Client: The target is an ABC transporter domain-containing protein: MSPIISVANVSKTYASGFTALKNINLDIRRGEIFALLGPNGAGKTTLISVICGLAVQTEGTVTVDGHDIVKDYRAARSLIGLVPQELHTDAWESPWSTASFSRGLFGKPSNPAHIEKVLKELSLWDKRKSQIITLSGGMKRRVMIAKALAHEPQILFLDEPTAGVDVELRKAMWEVVRGLRDAGVTIILTTHYIEEAEEMADRVGVINKGEIVLVEEKAKLMQKLGRKQLKLHLQEKLAAIPAALAAHHLELSPDGDELIYTYDTKGERTGITALLNDLNASGVRFNDLNTTQSSLEEIFVSLVHQ

The starting minibinder is: SELDAFVNEYRRELDLLVDPSKSIPAYKELLRRFFKGLQEFFPTKKEIRAYADYLMEKYRDEPVFRAMLREVKREYLN

A model of the two together, with the target as the first chain:
Amino acid sequence: MSPIISVANVSKTYASGFTALKNINLDIRRGEIFALLGPNGAGKTTLISVICGLAVQTEGTVTVDGHDIVKDYRAARSLIGLVPQELHTDAWESPWSTASFSRGLFGKPSNPAHIEKVLKELSLWDKRKSQIITLSGGMKRRVMIAKALAHEPQILFLDEPTAGVDVELRKAMWEVVRGLRDAGVTIILTTHYIEEAEEMADRVGVINKGEIVLVEEKAKLMQKLGRKQLKLHLQEKLAAIPAALAAHHLELSPDGDELIYTYDTKGERTGITALLNDLNASGVRFNDLNTTQSSLEEIFVSLVHQ
Amino acid sequence: SELDAFVNEYRRELDLLVDPSKSIPAYKELLRRFFKGLQEFFPTKKEIRAYADYLMEKYRDEPVFRAMLREVKREYLN
Repeated sequence: MSPIISVANVSKTYASGFTALKNINLDIRRGEIFALLGPNGAGKTTLISVICGLAVQTEGTVTVDGHDIVKDYRAARSLIGLVPQELHTDAWESPWSTASFSRGLFGKPSNPAHIEKVLKELSLWDKRKSQIITLSGGMKRRVMIAKALAHEPQILFLDEPTAGVDVELRKAMWEVVRGLRDAGVTIILTTHYIEEAEEMADRVGVINKGEIVLVEEKAKLMQKLGRKQLKLHLQEKLAAIPAALAAHHLELSPDGDELIYTYDTKGERTGITALLNDLNASGVRFNDLNTTQSSLEEIFVSLVHQ
Repeated sequence: SELDAFVNEYRRELDLLVDPSKSIPAYKELLRRFFKGLQEFFPTKKEIRAYADYLMEKYRDEPVFRAMLREVKREYLN
């Protein structure tokens, strides 16, 4: 399948001299929820801005359903709806008038049936003529989604859609996003929360310091993040791992002074108790033990501590 | 701030317009909504004009947005 979005060798350096994106390569598949995960300042908003045609890349190319975002930007941008991180709604307008106006900005002919469909999907239909100032913060976010969908885009971008939102409102937003994907919309969201990517995404891209670190299917990424290493510093060096310990799939350090046990923290059992029992039964003694996280987990630990 | 978010949203909407000469009604509605929104932040036309002048300087590298600001000044603030 050809991707709906293709980002090829994209770099972005602002006039200040700051390089926000460094040779980005990324493909987005039609009909998926793709999450761009990374810390604040990693380049998430810049990358979305380049793909949406709001910022011009310094190098490389971006296509949206085969349309170059620079050369054919009007065609490419007509396929895109964007909900930015900082929201503004015109408090005196209604959900109906806001969506209808947005559609008009794209030069699309009137389509009241589509506006009705979108407002119903977002649970805004009963409030369609109410002034936006009277709506809850969660409903205002839905108005912004309706606005972004008014011109019938194939792709919806959500920039930090649950940032600063309490747990119940976050879960409600996740259900809205899943409903849109199930209706055929391709969704790209940015987040610095691992839980948000885990709950919503089909695939996850990790961005850090302007570079794509990896792109993986969600389940595979979460398996990698759940792995830790237990390092046992031995009292006496070993030349080889005893056959009695083979079931644990241990690694022996080059100097023979450490045993390394890799285990999955997402499972019910780590196997550490069984390992320690078998080490004791085999007469293998250690002075110290340490746990370590992979370099990928170091990136995600940084995200948690923000 | 709420004011920054307002300005940024209208900058994005302006940037999304298909050729303003072909979408004159949509462009005029954009000007009307932008001015009405400024009235929610500033009680007088004098204050709105001062803010528009500030925006003209802040966004001196955005000629389309500056043209919109000049049109708002001409249409609503003269």

Where do they meet?

Consultant: Two binder helices and a loop cover the site. The target offers hydrophobic Phe101, Leu105 and Phe106, acidic Asp90 and Glu93 near His88 and Trp92, and basic Arg74, Arg77 and Lys147. Every structure and effect on binding here comes from computation, not experiment.

Client: Binder Tyr10 hydrogen-bonds to target Asp90, and binder Val18 rests against target Arg74 and Phe106. Does the Y10K, V18G variant bind more tightly than the start?

Consultant: Yes, it is predicted to bind far more tightly, and becomes the running best. Lys10 forms a salt bridge with target Asp90, while Gly18 only grazes target Arg74. Charge pairing and a more flexible loop may both help, but their shares can't be separated.

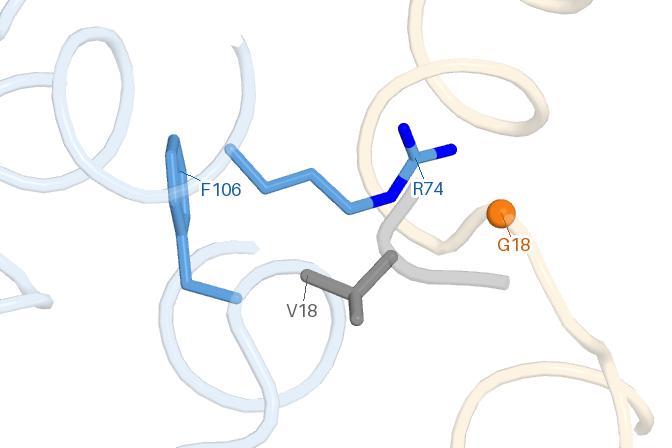
V18G beside target Arg74 and Phe106, with the old side chain gray, the new residue orange and target residues blue. Dashes in these pictures mark polar contacts in a single prediction; a bond that most other predictions lack is treated as absent in the text.

Client: Binder Lys10 pairs with target Asp90, Glu13 with target Lys147, and Arg33 with target Asp90 and Glu93. Tell me if K10M, E13L and R33M compromise binding.

Consultant: Yes, predicted binding is severely compromised, and no reliable pose emerges. Stripping the charge from all three positions probably costs their salt bridges.

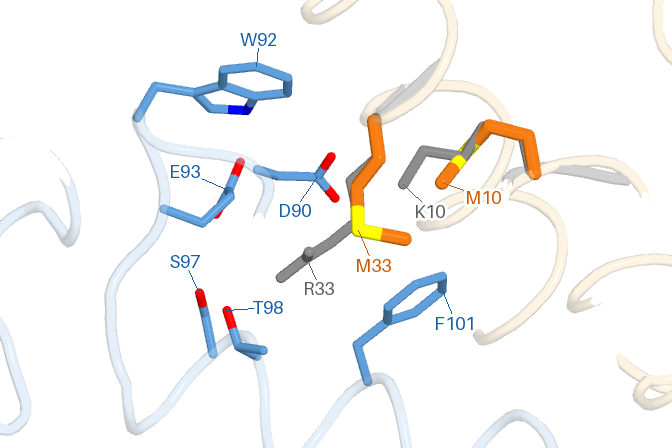
R33M and K10M laid onto the earlier pose, near target Asp90, Glu93 and Phe101.

Client: Binder Gly18 grazes target Arg74. In what direction, if any, would G18K move binding?

Consultant: Predicted binding stays about level, so Gly18 remains. Lysine also makes only glancing contact with target Arg74, suggesting that its long side chain adds little here.

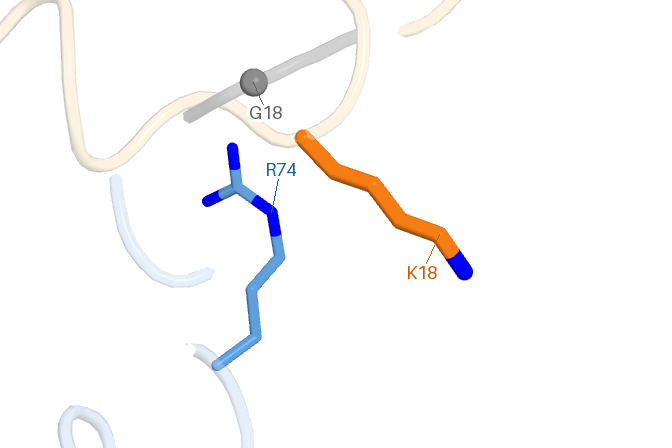
G18K beside target Arg74.

Client: Binder Leu16 lies against target Arg77, Leu105 and Phe106, while binder Glu29 and Arg33 sit by target Glu93 and Phe101. What is the expected outcome of L16A, E29F and R33L?

Consultant: Likely much impaired relative to the running best. Without a dependable pose, I can only infer that shrinking a hydrophobic contact and losing the arginine's salt bridges contribute.

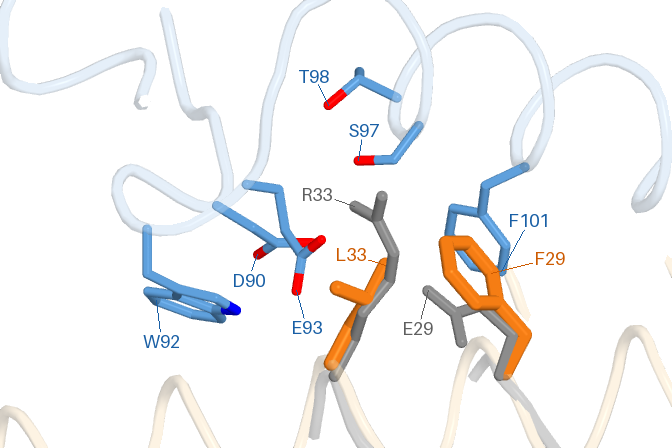
R33L and E29F laid onto the earlier pose, near target Asp90, Glu93 and Phe101.

Client: Binder Phe6 leans on target His88, and binder Lys22 sits near the similarly charged target Arg74. Does the F6I, K22L variant bind more tightly?

Consultant: No; modelled binding is far weaker, and the binder's placement is uncertain. Any relief of charge repulsion may be outweighed by losing the aromatic contact or disturbing the loop.

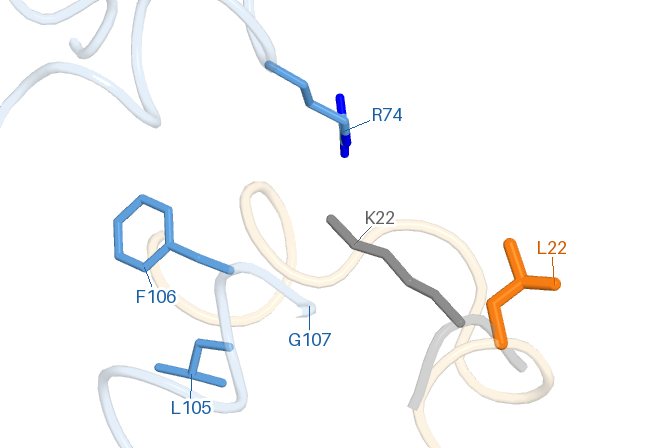
K22L laid onto the earlier pose, near target Arg74, Leu105 and Phe106.

Client: Besides its salt bridges, binder Arg33 hydrogen-bonds to target Ser97 and lies against target Phe101. Tell me if R33M alone compromises binding.

Consultant: Yes, heavily, in the prediction. Met33 still contacts target Glu93 and Phe101, but the salt bridges and hydrogen bonds disappear. A long nonpolar chain apparently can't replace arginine's charged tip.

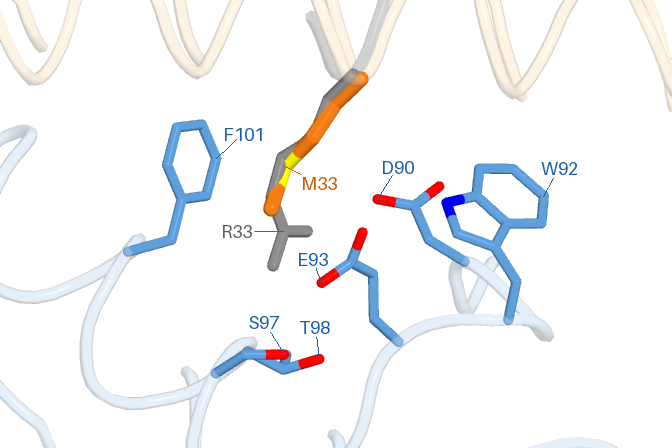
R33M among target Asp90, Glu93, Ser97 and Phe101.

Client: Which way, if any, would R33I move binding, replacing that same bridging arginine?

Consultant: Sharply downward, as computed. Ile33 retains only the contact with target Phe101, the pose shifts, and binder Leu16 leaves target Leu105. As with methionine, the missing polar network is the likely cause.

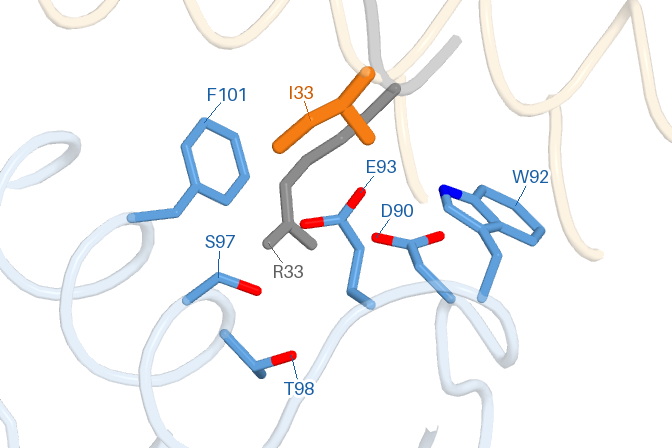
R33I among target Asp90, Glu93, Ser97 and Phe101.

Client: Binder Glu29 and Leu30, on the second helix, both touch target Phe101. What should I expect from E29D with L30S?

Consultant: Binding is expected to fall far below the running best, with no trustworthy pose. The shorter side chains may uncover target Phe101, and both generally favor helices less.

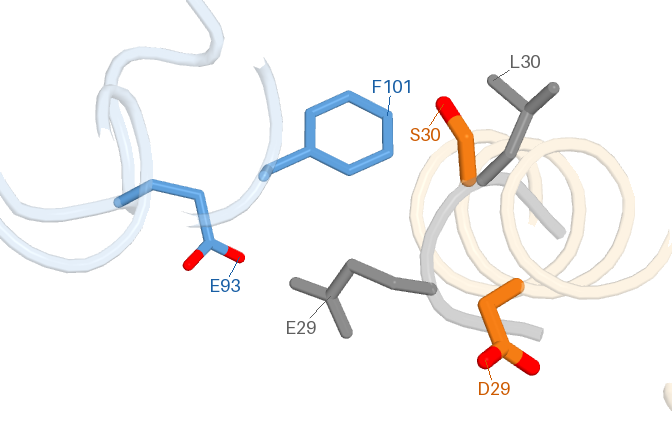
E29D and L30S laid onto the earlier pose, near target Glu93 and Phe101.

Client: Binder Asp15 hydrogen-bonds to target Tyr73 and Arg74, Leu30 meets target Phe101, and Glu40 meets target Trp92. Does the D15Q, L30F, E40R variant bind more tightly?

Consultant: No; predicted binding is much weaker. Gln15 contacts target Leu54 and makes a backbone hydrogen bond with target Tyr73, while Phe30 and Arg40 keep the old partners. However, binder Glu13, Leu16 and Arg33 lose contacts with target Phe101, Leu105 and Ser97, respectively. The larger residues may disturb their neighbors' fit.

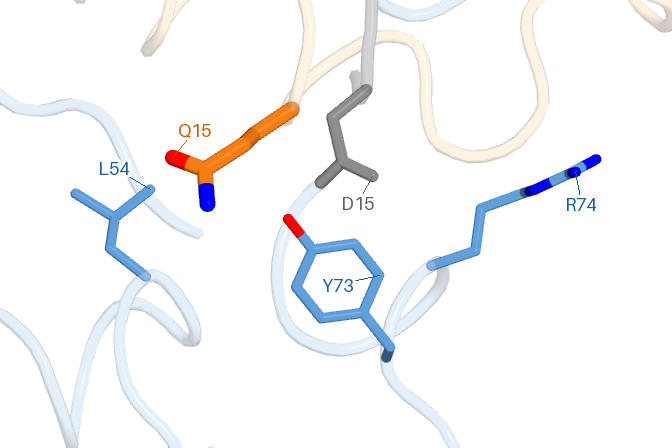
D15Q beside target Leu54, Tyr73 and Arg74.

Client: Binder Glu13 pairs with target Lys147, Gly18 brushes target Arg74, and Arg33 bridges target Asp90 and Glu93. Tell me if E13Y, G18H and R33Y compromise binding.

Consultant: Yes, computed binding suffers greatly, and no convincing arrangement appears. Neutral tyrosines can't form those salt bridges, which plausibly explains the decline.

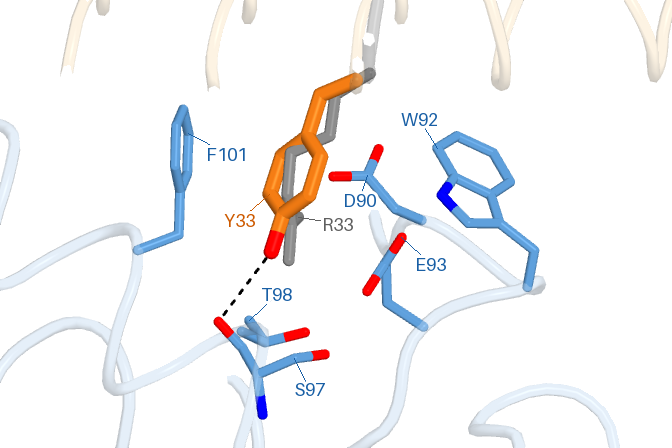
R33Y with target Asp90, Glu93, Ser97 and Phe101.

Client: Binder Lys10 pairs with target Asp90, while binder Arg12 scarcely reaches target Leu54. Where would K10Y with R12A move binding?

Consultant: Steeply downward, by prediction. Tyr10 offers target Asp90 a hydrogen bond in place of the salt bridge, and Ala12 has no stable contact. That fits a preference for positive charge at position 10, though R12A may contribute.

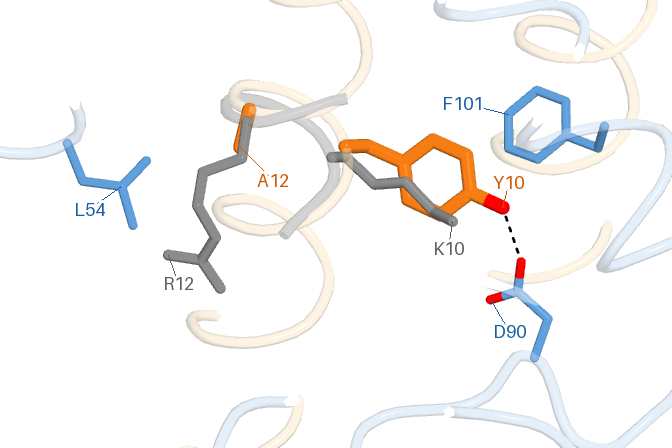
K10Y and R12A with target Leu54, Asp90 and Phe101.

Client: Ser23, in the binder's loop, just brushes target Gly104. Give me the expected outcome of S23N.

Consultant: Predicted binding improves, so this variant becomes the running best. Asn23 hydrogen-bonds to the backbone of target Gly104, probably because its amide reaches farther than serine's hydroxyl.

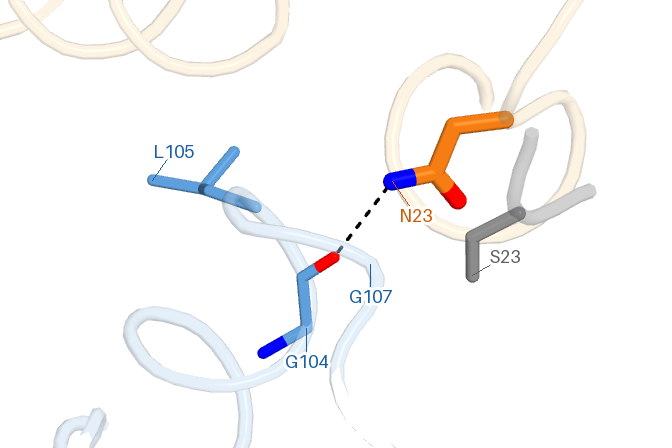
S23N beside target Gly104, Leu105 and Gly107.

Client: Binder Lys36 lies against target Trp92. Does the K36R variant bind more tightly than the running best?

Consultant: No, modelled binding is essentially unchanged, and Lys36 stays. Arginine rests on the same ring, so either long side chain seems adequate.

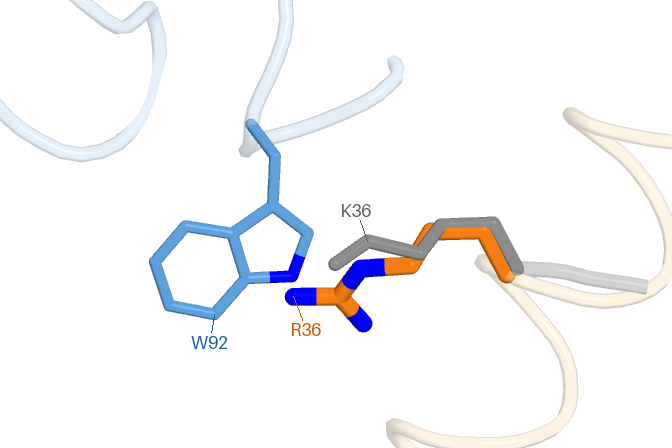
K36R beside target Trp92.

Client: Binder Gly37 hardly contacts target Trp92. Tell me if G37W compromises binding.

Consultant: Yes, the predicted loss is large. Trp37 finds no lasting partner, the pose moves, and binder Glu13 loses its salt bridge to target Lys147. The bulky ring may not fit the original arrangement.

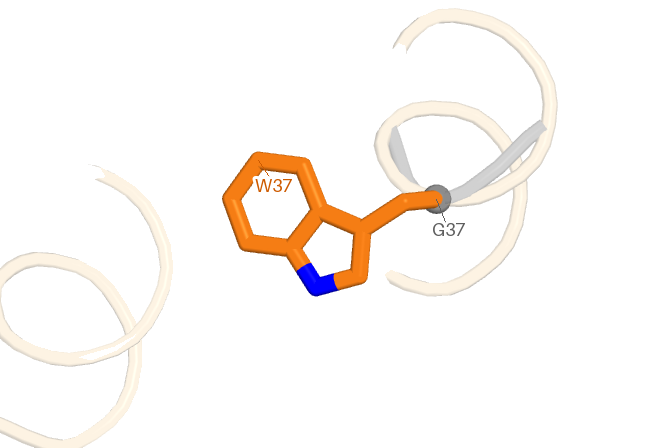
G37W with the old binder laid onto the new pose and no target residue close enough to draw.

Client: Binder Phe6 rests on target His88. In what direction, if any, would F6S move binding?

Consultant: Far downward, in the model. Ser6 makes no consistent contact, the binder shifts, and its Glu9 also loses target His88. Together with the earlier variant containing F6I, this suggests that the aromatic ring helps seat the first helix.

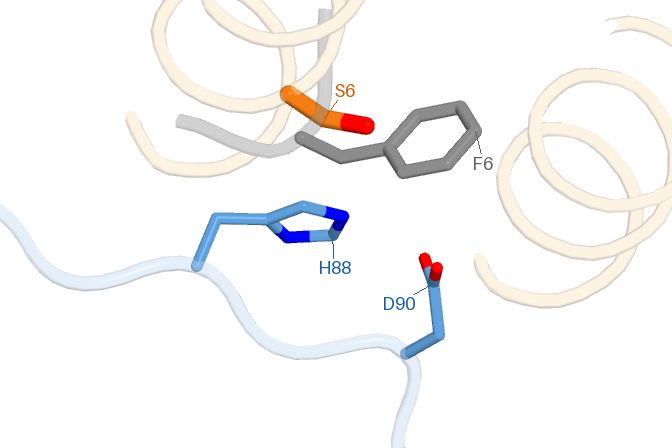
F6S near target His88 and Asp90.

Client: Binder Asp15 hydrogen-bonds to target Tyr73, Leu16 touches target Arg77, Leu105 and Phe106, and Leu17 meets target Arg74 and Leu105. What is expected from D15S, L16I and L17V?

Consultant: Binding is expected to improve, making this the running best. All three keep those partners, and binder Arg12 now settles against target Leu54. A subtly better fit is possible, but the contacts don't clearly explain the gain or single out a swap.

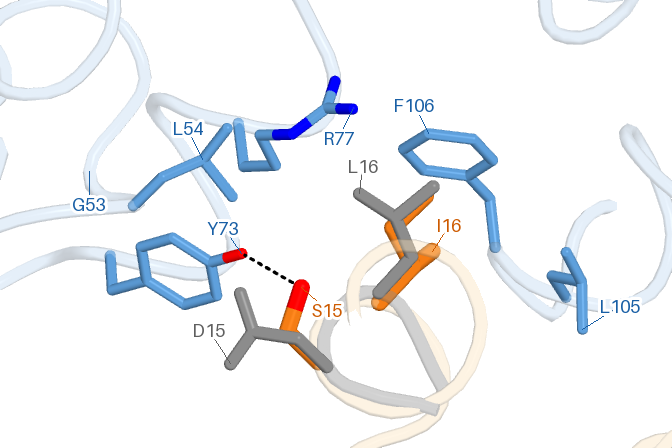
L16I and D15S with target Tyr73, Arg77, Leu105 and Phe106.

Client: Which design ranks best overall?

Consultant: The one combining Y10K, D15S, L16I, L17V, V18G and S23N, which has a confidently modelled interface and far better predicted binding than the start: SELDAFVNEKRRELSIVGDPSKNIPAYKELLRRFFKGLQEFFPTKKEIRAYADYLMEKYRDEPVFRAMLREVKREYLN

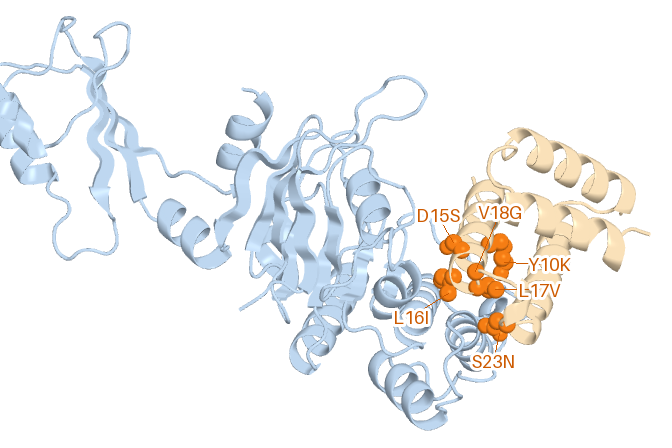
The whole final complex, with the target pale blue, the binder pale orange and side chains that differ from the start as orange spheres.

Client: What does this target want from a binder?

Consultant: The predictions favor positive charge facing its acidic loop: binder Arg33 between target Asp90 and Glu93, and probably binder Lys10 beside target Asp90. They also favor aromatic binder Phe6 against target His88, and the amide of binder Asn23 reaching target Gly104.

With less certainty, since these positions only change in groups, they favor binder Glu13 paired with target Lys147, a small polar Ser15 by target Tyr73, and hydrophobic Ile16, Val17 and Leu30 over the target's Phe101, Leu105 and Phe106 patch. Binder position 18 tolerates glycine or lysine, and position 36 lysine or arginine. The predictions argue against making position 33 nonpolar, shrinking position 6, or putting a bulky ring at position 37.